User: What chemical problem does this site pose for a binder?

Model: The target, a DNA-binding MarR family transcriptional regulator from Actinomycetes, offers a mostly helical surface where greasy side chains lie among arginines. A binder has to cover the former while accommodating the charge of the latter. All structures and outcomes here come from computation, not measurement.

User: These are the target and the starting 86-residue minibinder, our first parent sequence.

Target: MGDEPGEAEWLAAVERAIVTARRSMSRRALARLAERRPGPGRRARRDEGQGAVGDAAFAVLDAVEAAERAGTPASVSSLAAALDVDQPRASKLVAGAVEAGLVRRQADQADGRRAFLVRTRAGRTLTERVHRFRQSVFSAAMEDWTPRERAEFARLLTRFVDSLAELSADAPSDPGVTSRERRRPTPGPPDGSAGR

Binder: SKKKKLAEEAKEEIRELKKKAKDREEIVEALIFALYLASFLINEDDEEELEEIEQEFIEFLNNPDIDNEKIADKIIAKIIRLLDRV

This is the structural model for those sequences.
């Protein structure tokens, strides 16, 4: 079970690459997430719902899309769990997305007491555009790569991410690692667009 | 540079989306998309200006009785100027 000397170097390189890539792709998103969880000693945010409409809209859209693909109802409580926030915060984020016209409440026809969240046409369109944009970023990052290198990277990265998801299968799956139990986490689905 | 190329493509897509917008909902969609692209692409030195633009968008969103394409066009123009600096 021990690592060979060269293998230890490759493992460290993979670890650093993953950490760096997450930070590089999310720098402005990390700033927005920090606003959701103010550090000690920071001034309280003036109006988190107002100042975070863009961030809130995308976070809510991603969570509703994931629920739609899984075939499960999205609710304020399920979104609170998916977004790792309490229910009052989730309710405020949902209200912002509804006000922006990206999400709406839909009554459950079989049970009028229940309502669930669905993306509007505008919400679906915006999500698709964001996916295309993210894929453009990936394409630009690999601009100097051969087609073979791009294909191998996509295959190996998908395999790696799927393997990580299996290791965490004794705990709730992380949608960021895999999009759903059967969906790939690679550039084709919801996280950007390809092609120019 | 790669980032500059992405900014040029973003500006083109933002203009196209705004031009196609037919009602307030589609205008809001265009503005949110433009703000998202800007948040990813702009220079770090321009982040405070982007925050000001976001406040203008929030004001636009909070006034649903005003379907004012001039305000939306002003916000888009400001975002385009930030992307020009990339």
């Amino acid at each position: 079970m021990g690592d060979e000397p060269g293998e230890a170097e490759w493992l460290a390189a993979v670890e650093r690459a993953i950490v760096t890539a997450r930070r590089s792709m999310s720098r402005r998103a990390l700033a927005r997430l920090a606003e959701r969880r103010p550090g000690p000693g920071r001034r309280a945010r003036r109006d988190e719902g107002q100042g975070a409409v863009g961030d809130a809209a995308f976070a809510v859209l991603d969570a509703v899309e994931a629920a739609e693909r899984a075939g499960t109802p999205a609710s304020v409580s399920s979104l609170a769990a998916a977004l790792d926030v309490d229910q009052p915060r989730a309710s405020k984020l949902v209200a912002g997305a509804v006000e922006a016209g990206l999400v709406r409440r839909q009554a459950d026809q079989a049970d009028g007491r229940r309502a669930f969240l669905v993306r509007t046409r505008a919400g679906r369109t915006l999500t698709e555009r964001v996916h295309r944009f993210r894929q453009s970023v990936f394409s630009a990052a690999m601009e100097d790569w051969t087609p073979r290198e791009r294909a191998e990277f996509a295959r190996l990265l998908t395999r790696f991410v799927d393997s990580l998801a299996e290791l965490s299968a004794d705990a709730p799956s992380d949608p960021g690692v895999t999009s759903r139990e059967r969906r790939r986490p690679t550039p084709g689905p919801p996280d950007g667009s390809a092609g120019r | 540079s790669k980032k500059k190329k992405l900014a040029e493509e973003a500006k083109e897509e933002i203009r196209e989306l705004k031009k196609k917008a037919k009602d307030r909902e589609e205008i809001v969609e265009a503005l949110i998309f433009a703000l998202y692209l800007a948040s990813f692409l702009i220079n770090e030195d321009d982040e405070e200006e982007l925050e000001e633009i976001e406040q203008e968008f929030i004001e636009f969103l909070n006034n649903p009785d005003i379907d004012n394409e001039k305000i939306a066009d002003k916000i888009i123009a400001k975002i385009i100027r930030l992307l020009d600096r990339v």

What does leucine in place of the binder's Glu47 do?

Model: The swap is predicted to be tolerated, with no gain. Glu47, in helix 3, forms a salt bridge with target Arg28, whereas leucine only grazes target Arg32. Binder Glu13 also loses its bridge to target Arg132. Neither pairing seems essential, and the parent sequence stays.

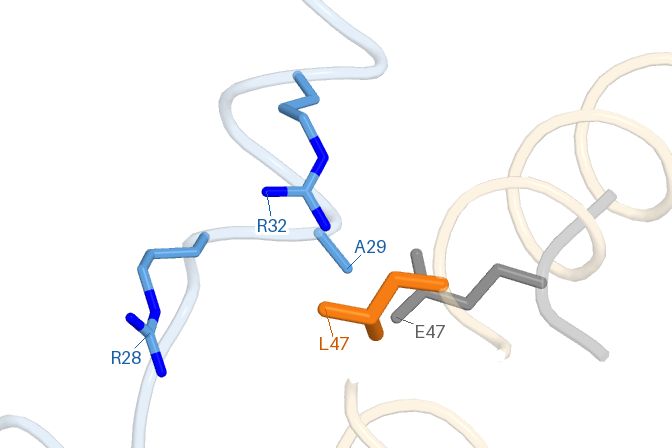
Leucine in place of Glu47 near target Arg28, Ala29 and Arg32, with the old side chain gray, the new one orange and the target's residues blue. Only one of the repeated predictions is pictured each time, with dashes for its possible hydrogen bonds; a bond that most other predictions lack is treated as absent in the text.

User: And methionine in place of Leu17?

Model: This mutant ranks about level and is set aside. Both side chains reach from helix 1 to target Arg129, whose hydrocarbon stem probably suits either.

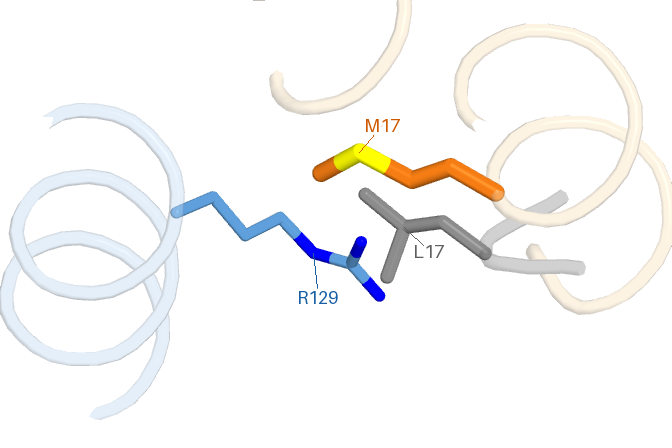
Methionine in place of Leu17, beside target Arg129.

User: What about valine in place of Glu54?

Model: No real change is predicted, so Glu54 stays. From helix 3, glutamate skims target Gly51, while valine meets target Leu30 and Leu33 in a shifted pose. Binder Glu51 gains a salt bridge to target Arg32, yet the new contacts bring no net benefit.

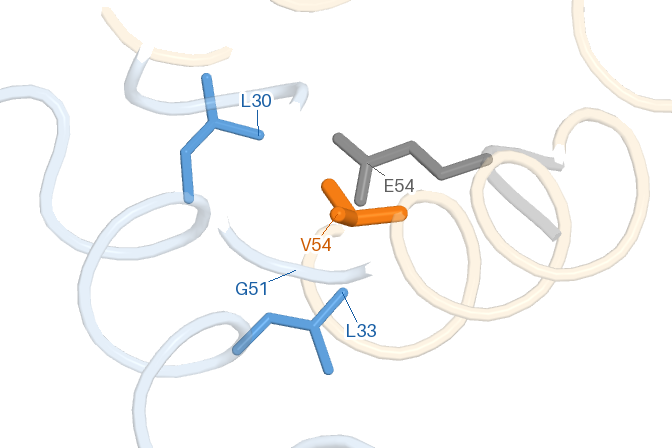
Valine in place of Glu54, with target Leu30, Leu33 and Gly51.

User: How does aspartate in place of Tyr36 fare?

Model: It is a large predicted loss and is dropped. Tyr36, in helix 2, lies against target Phe58, Val130 and Phe133 and hydrogen-bonds to target Arg134. With aspartate, no reliable pose emerges. A short, charged group presumably cannot replace a ring in such oily surroundings.

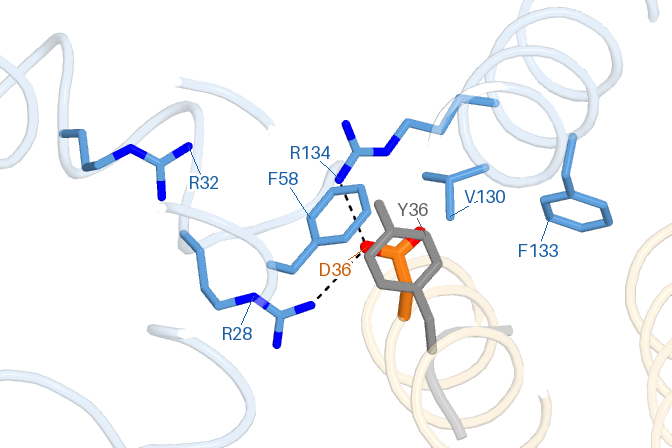
Aspartate in place of Tyr36, with target Phe58, Val130, Phe133 and Arg134 among the residues drawn.

User: And aspartate in place of Leu37?

Model: That mutant ranks far worse and is discarded. Leu37 rests on target Phe133, and with aspartate the binder has no dependable placement. The likely cost is stripping water from a charge next to an aromatic ring.

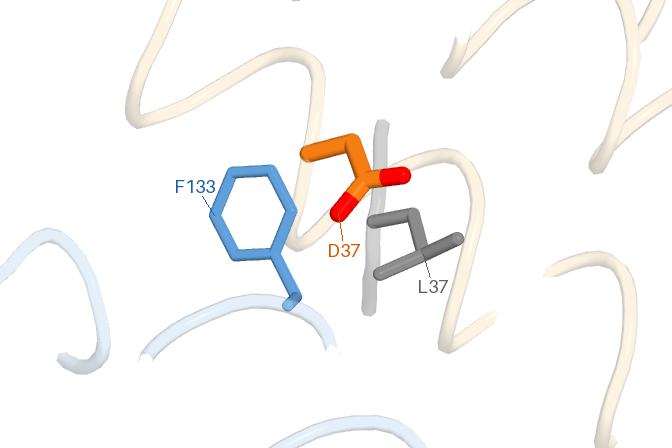
Aspartate in place of Leu37, with target Phe133.

User: What about phenylalanine in place of Ile32?

Model: It is predicted to strengthen binding, and this mutant becomes the parent sequence. Isoleucine, in helix 2, touches target Phe58 and Leu126. The ring keeps Leu126 and reaches target Val53, Gly54, Ala57, Ala100 and Leu102, apparently filling a nonpolar hollow more completely. Binder Ile58 loses contact with target Gln50.

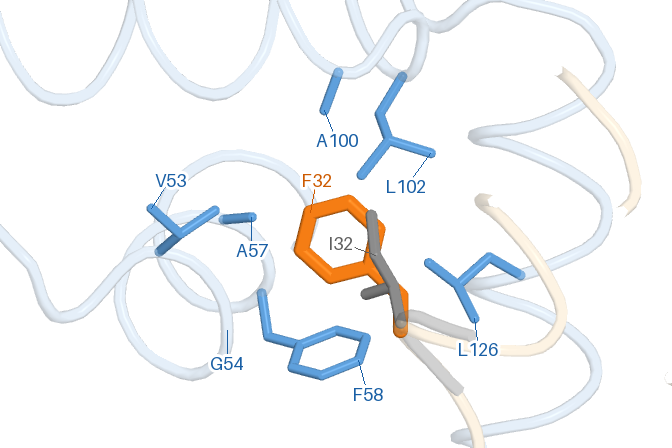
Phenylalanine in place of Ile32, among target Val53, Gly54, Ala57, Phe58, Ala100, Leu102 and Leu126.

User: And arginine in place of Lys5?

Model: This is a predicted gain and is carried forward. Lys5, early in helix 1, has no lasting partner, but arginine forms a salt bridge with target Glu143, which binder Lys2 now touches too. The charge is unchanged, so arginine's reach and broad tip probably matter.

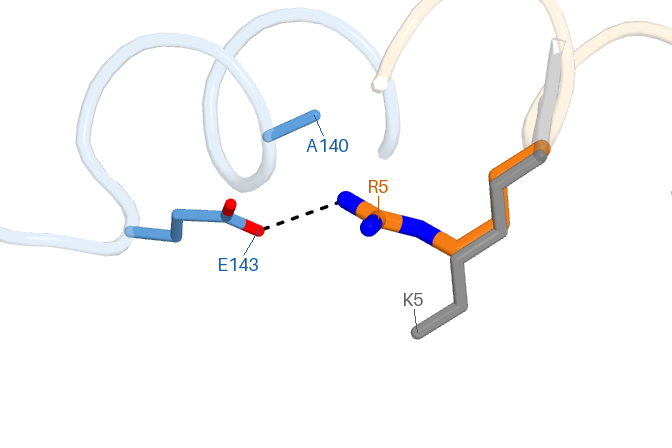
Arginine in place of Lys5, near target Ala140 and Glu143.

User: What happens with valine in place of Glu29, glycine in place of Ser39 and glutamine in place of Ile58 together?

Model: The mutant ranks better, and all three swaps join the parent sequence. Glu29 touches target Thr125 and Leu126 and bridges to target Arg129; valine instead makes nonpolar contact with target Ala122 and Leu126. Glycine largely gives up serine's contact with target Arg28, while glutamine keeps isoleucine's with target Val53. Binder Glu16 also replaces Glu13 as a partner of Arg129. No single swap can be credited.

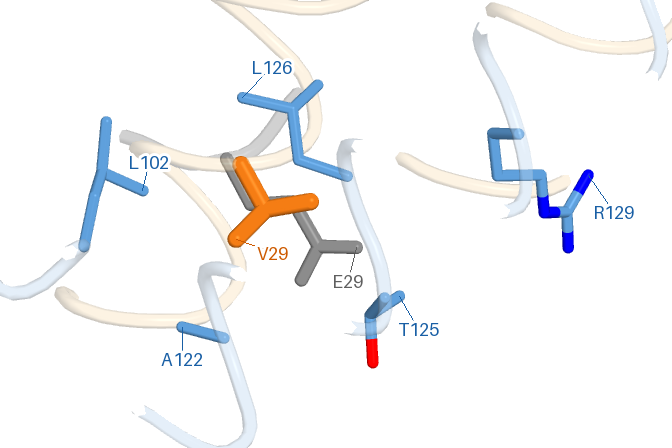
Valine in place of Glu29, with target Leu102, Ala122, Thr125, Leu126 and Arg129.

User: And glutamate in place of the new Gly39?

Model: The predicted effect is neutral, so glycine remains. Glutamate leans on target Arg28 more than glycine does but comes near the like-charged target Asp55, and the two effects may cancel.

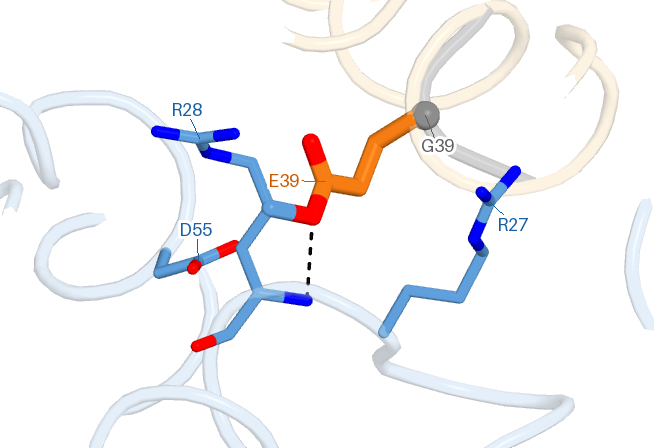
Glutamate in place of Gly39, near target Arg27, Arg28 and Asp55.

User: What does isoleucine in place of Phe33 do?

Model: It is predicted to weaken binding and is not kept. Isoleucine retains this helix 2 position's contact with target Arg129 and adds target Leu126, while Arg129 switches its salt bridge from binder Glu16 to Glu13. These contacts do not readily explain the loss.

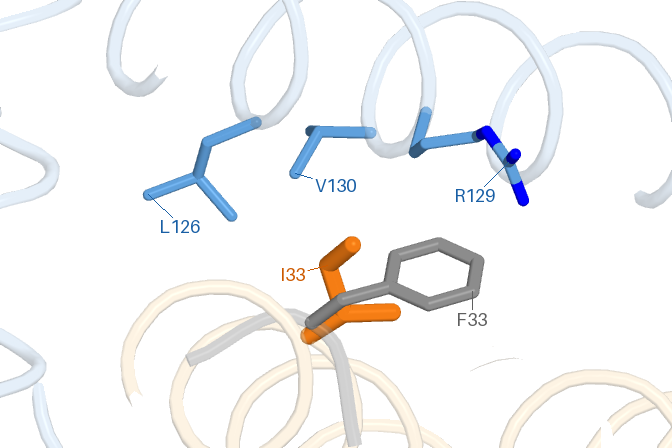
Isoleucine in place of Phe33, with target Leu126, Arg129 and Val130.

User: What about tyrosine in place of Glu16, histidine in place of Phe32 and methionine in place of Leu37, all at once?

Model: Together they are predicted to be tolerated, leaving the parent sequence as it is. Tyrosine forfeits the salt bridge to target Arg129. Histidine touches less of the hollow, just target Val53, Leu102 and Leu126, and methionine stays on target Phe133. New contacts from binder Phe33 and Phe57 may compensate, but the effects cannot be separated.

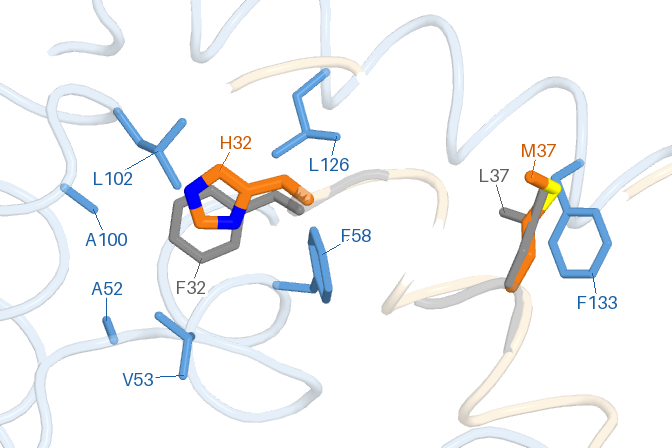
Histidine in place of Phe32 and methionine in place of Leu37, with target Val53, Leu102, Leu126 and Phe133 among the residues drawn.

User: And proline in place of Leu37?

Model: The mutant is predicted to bind more tightly and becomes the parent sequence. Proline, like leucine, sits against target Phe133. Binder Glu13 regains its bridge to target Arg129 and binder Phe33 meets target Val130, though binder Phe32 leaves target Phe58. Proline usually strains a helix, so a helpful adjustment of helix 2 is possible, but that is only an inference.

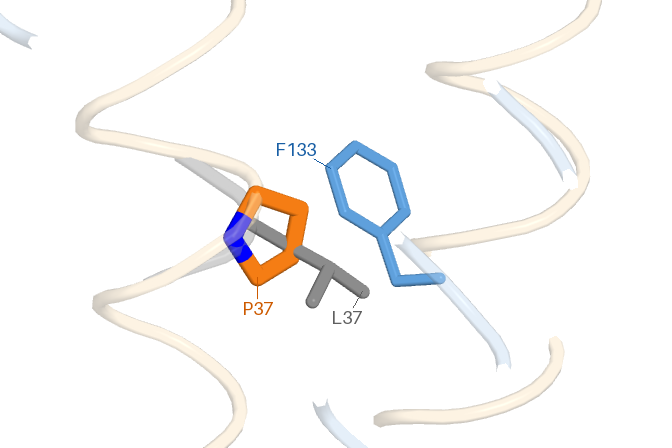
Proline in place of Leu37, beside target Phe133.

User: How does serine in place of Ala10 fare?

Model: It is predicted to be severely damaging and is rejected. Ala10, in helix 1, only brushes target Phe133; serine holds no steady contact, and the binder takes a different pose. So faint a contact hardly explains this, but a hydroxyl may disturb the binder's own packing.

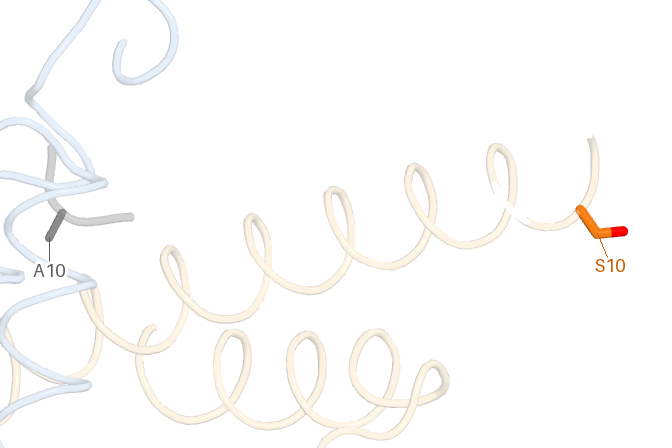
Serine in place of Ala10, with the old binder overlaid on the mutant and no target residue close enough to draw.

User: And lysine in place of Glu54?

Model: It ranks about the same, and glutamate stays. Lysine trades glancing contact with target Ala52 and Val53 for a salt bridge to target Asp55. Such a pairing may be too exposed to water to add much.

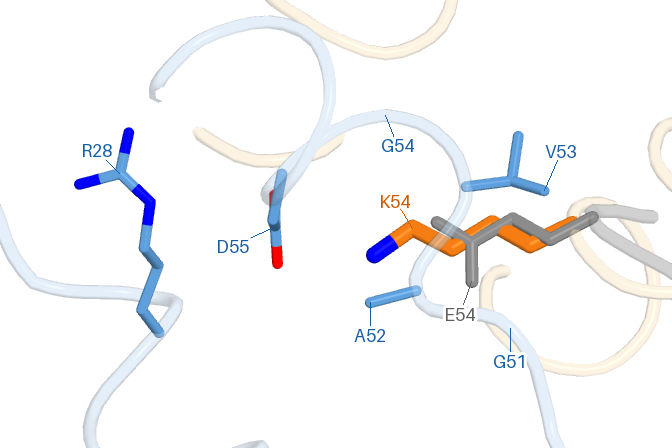
Lysine in place of Glu54, with target Ala52, Val53 and Asp55 among the residues drawn.

User: What if serine in place of Ala10 comes with isoleucine in place of Val28 and valine in place of Leu61?

Model: A large loss is predicted, and none is kept. The original residues lightly touch target Phe133, Ala100 and Val53, respectively, and the mutant finds no trustworthy pose. Serine alone could account for this, so the other swaps cannot be judged.

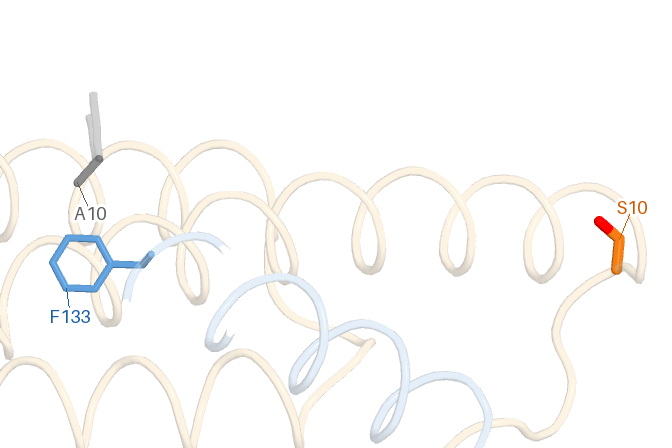
Serine in place of Ala10, overlaid on the parent sequence's pose near target Phe133.

User: What about serine in place of Phe33?

Model: The ranking holds roughly steady, so Phe33 remains. Serine keeps contact with target Arg129 but loses target Val130 and Phe133, while binder Phe32 regains target Phe58. The ring seems dispensable here, so isoleucine's earlier loss may reflect its branched shape or the different parent sequence.

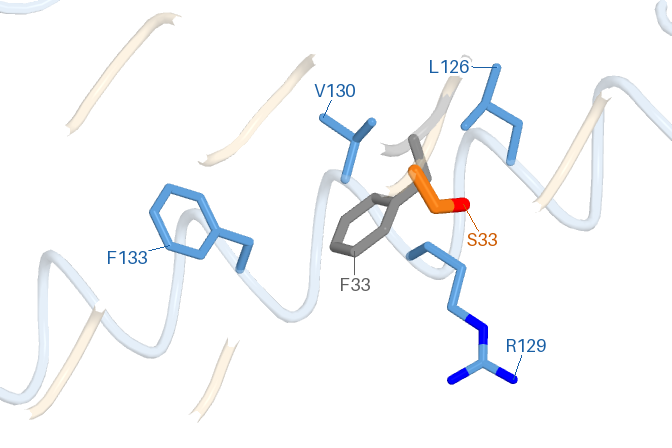
Serine in place of Phe33, with target Leu126, Arg129, Val130 and Phe133.

User: And leucine in place of Ala30?

Model: It is predicted to make little difference and is not adopted. Neither side chain engages the target from this spot in helix 2, although binder Phe33 loses contact with target Phe133.

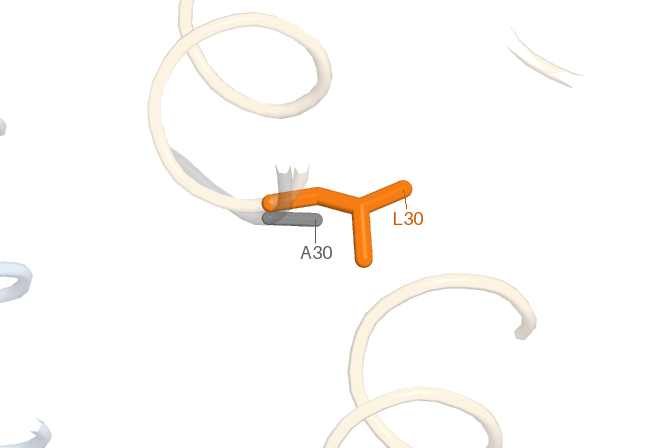
Leucine in place of Ala30, with no target residue close enough to draw.

User: Which design is best overall?

Model: The mutant that introduces Pro37, also carrying Arg5, Val29, Phe32, Gly39 and Gln58. It ranks far better than the start, with a confidently predicted interface.

Its sequence is: SKKKRLAEEAKEEIRELKKKAKDREEIVVALFFALYPAGFLINEDDEEELEEIEQEFQEFLNNPDIDNEKIADKIIAKIIRLLDRV

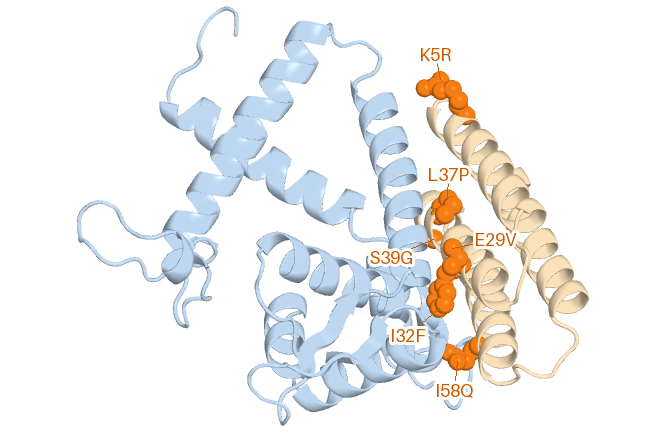
The whole final complex, target pale blue and binder pale orange, with side chains that differ from the start as orange spheres.

User: So what does this target want from a binder?

Model: The predictions favor a largely nonpolar face on binder helix 2. That means phenylalanine at 32 in the hollow by target Leu102 and Leu126, tyrosine at 36 against target Phe58, Val130 and Arg134, and a nonpolar residue at 37, preferably proline, on target Phe133. Binder Leu6, Val29, Phe40 and Leu41 extend that surface, though none is tested alone.

On helix 1, they favor arginine at 5 for target Glu143 and alanine at 10. Binder Glu13 and Glu16 pair with target Arg129, but these bridges appear interchangeable. The swaps tried at binder positions 17, 30, 39, 47 and 54 offer little. The predictions argue against isoleucine at 33, and most strongly against aspartate at 36 or 37 and serine at 10.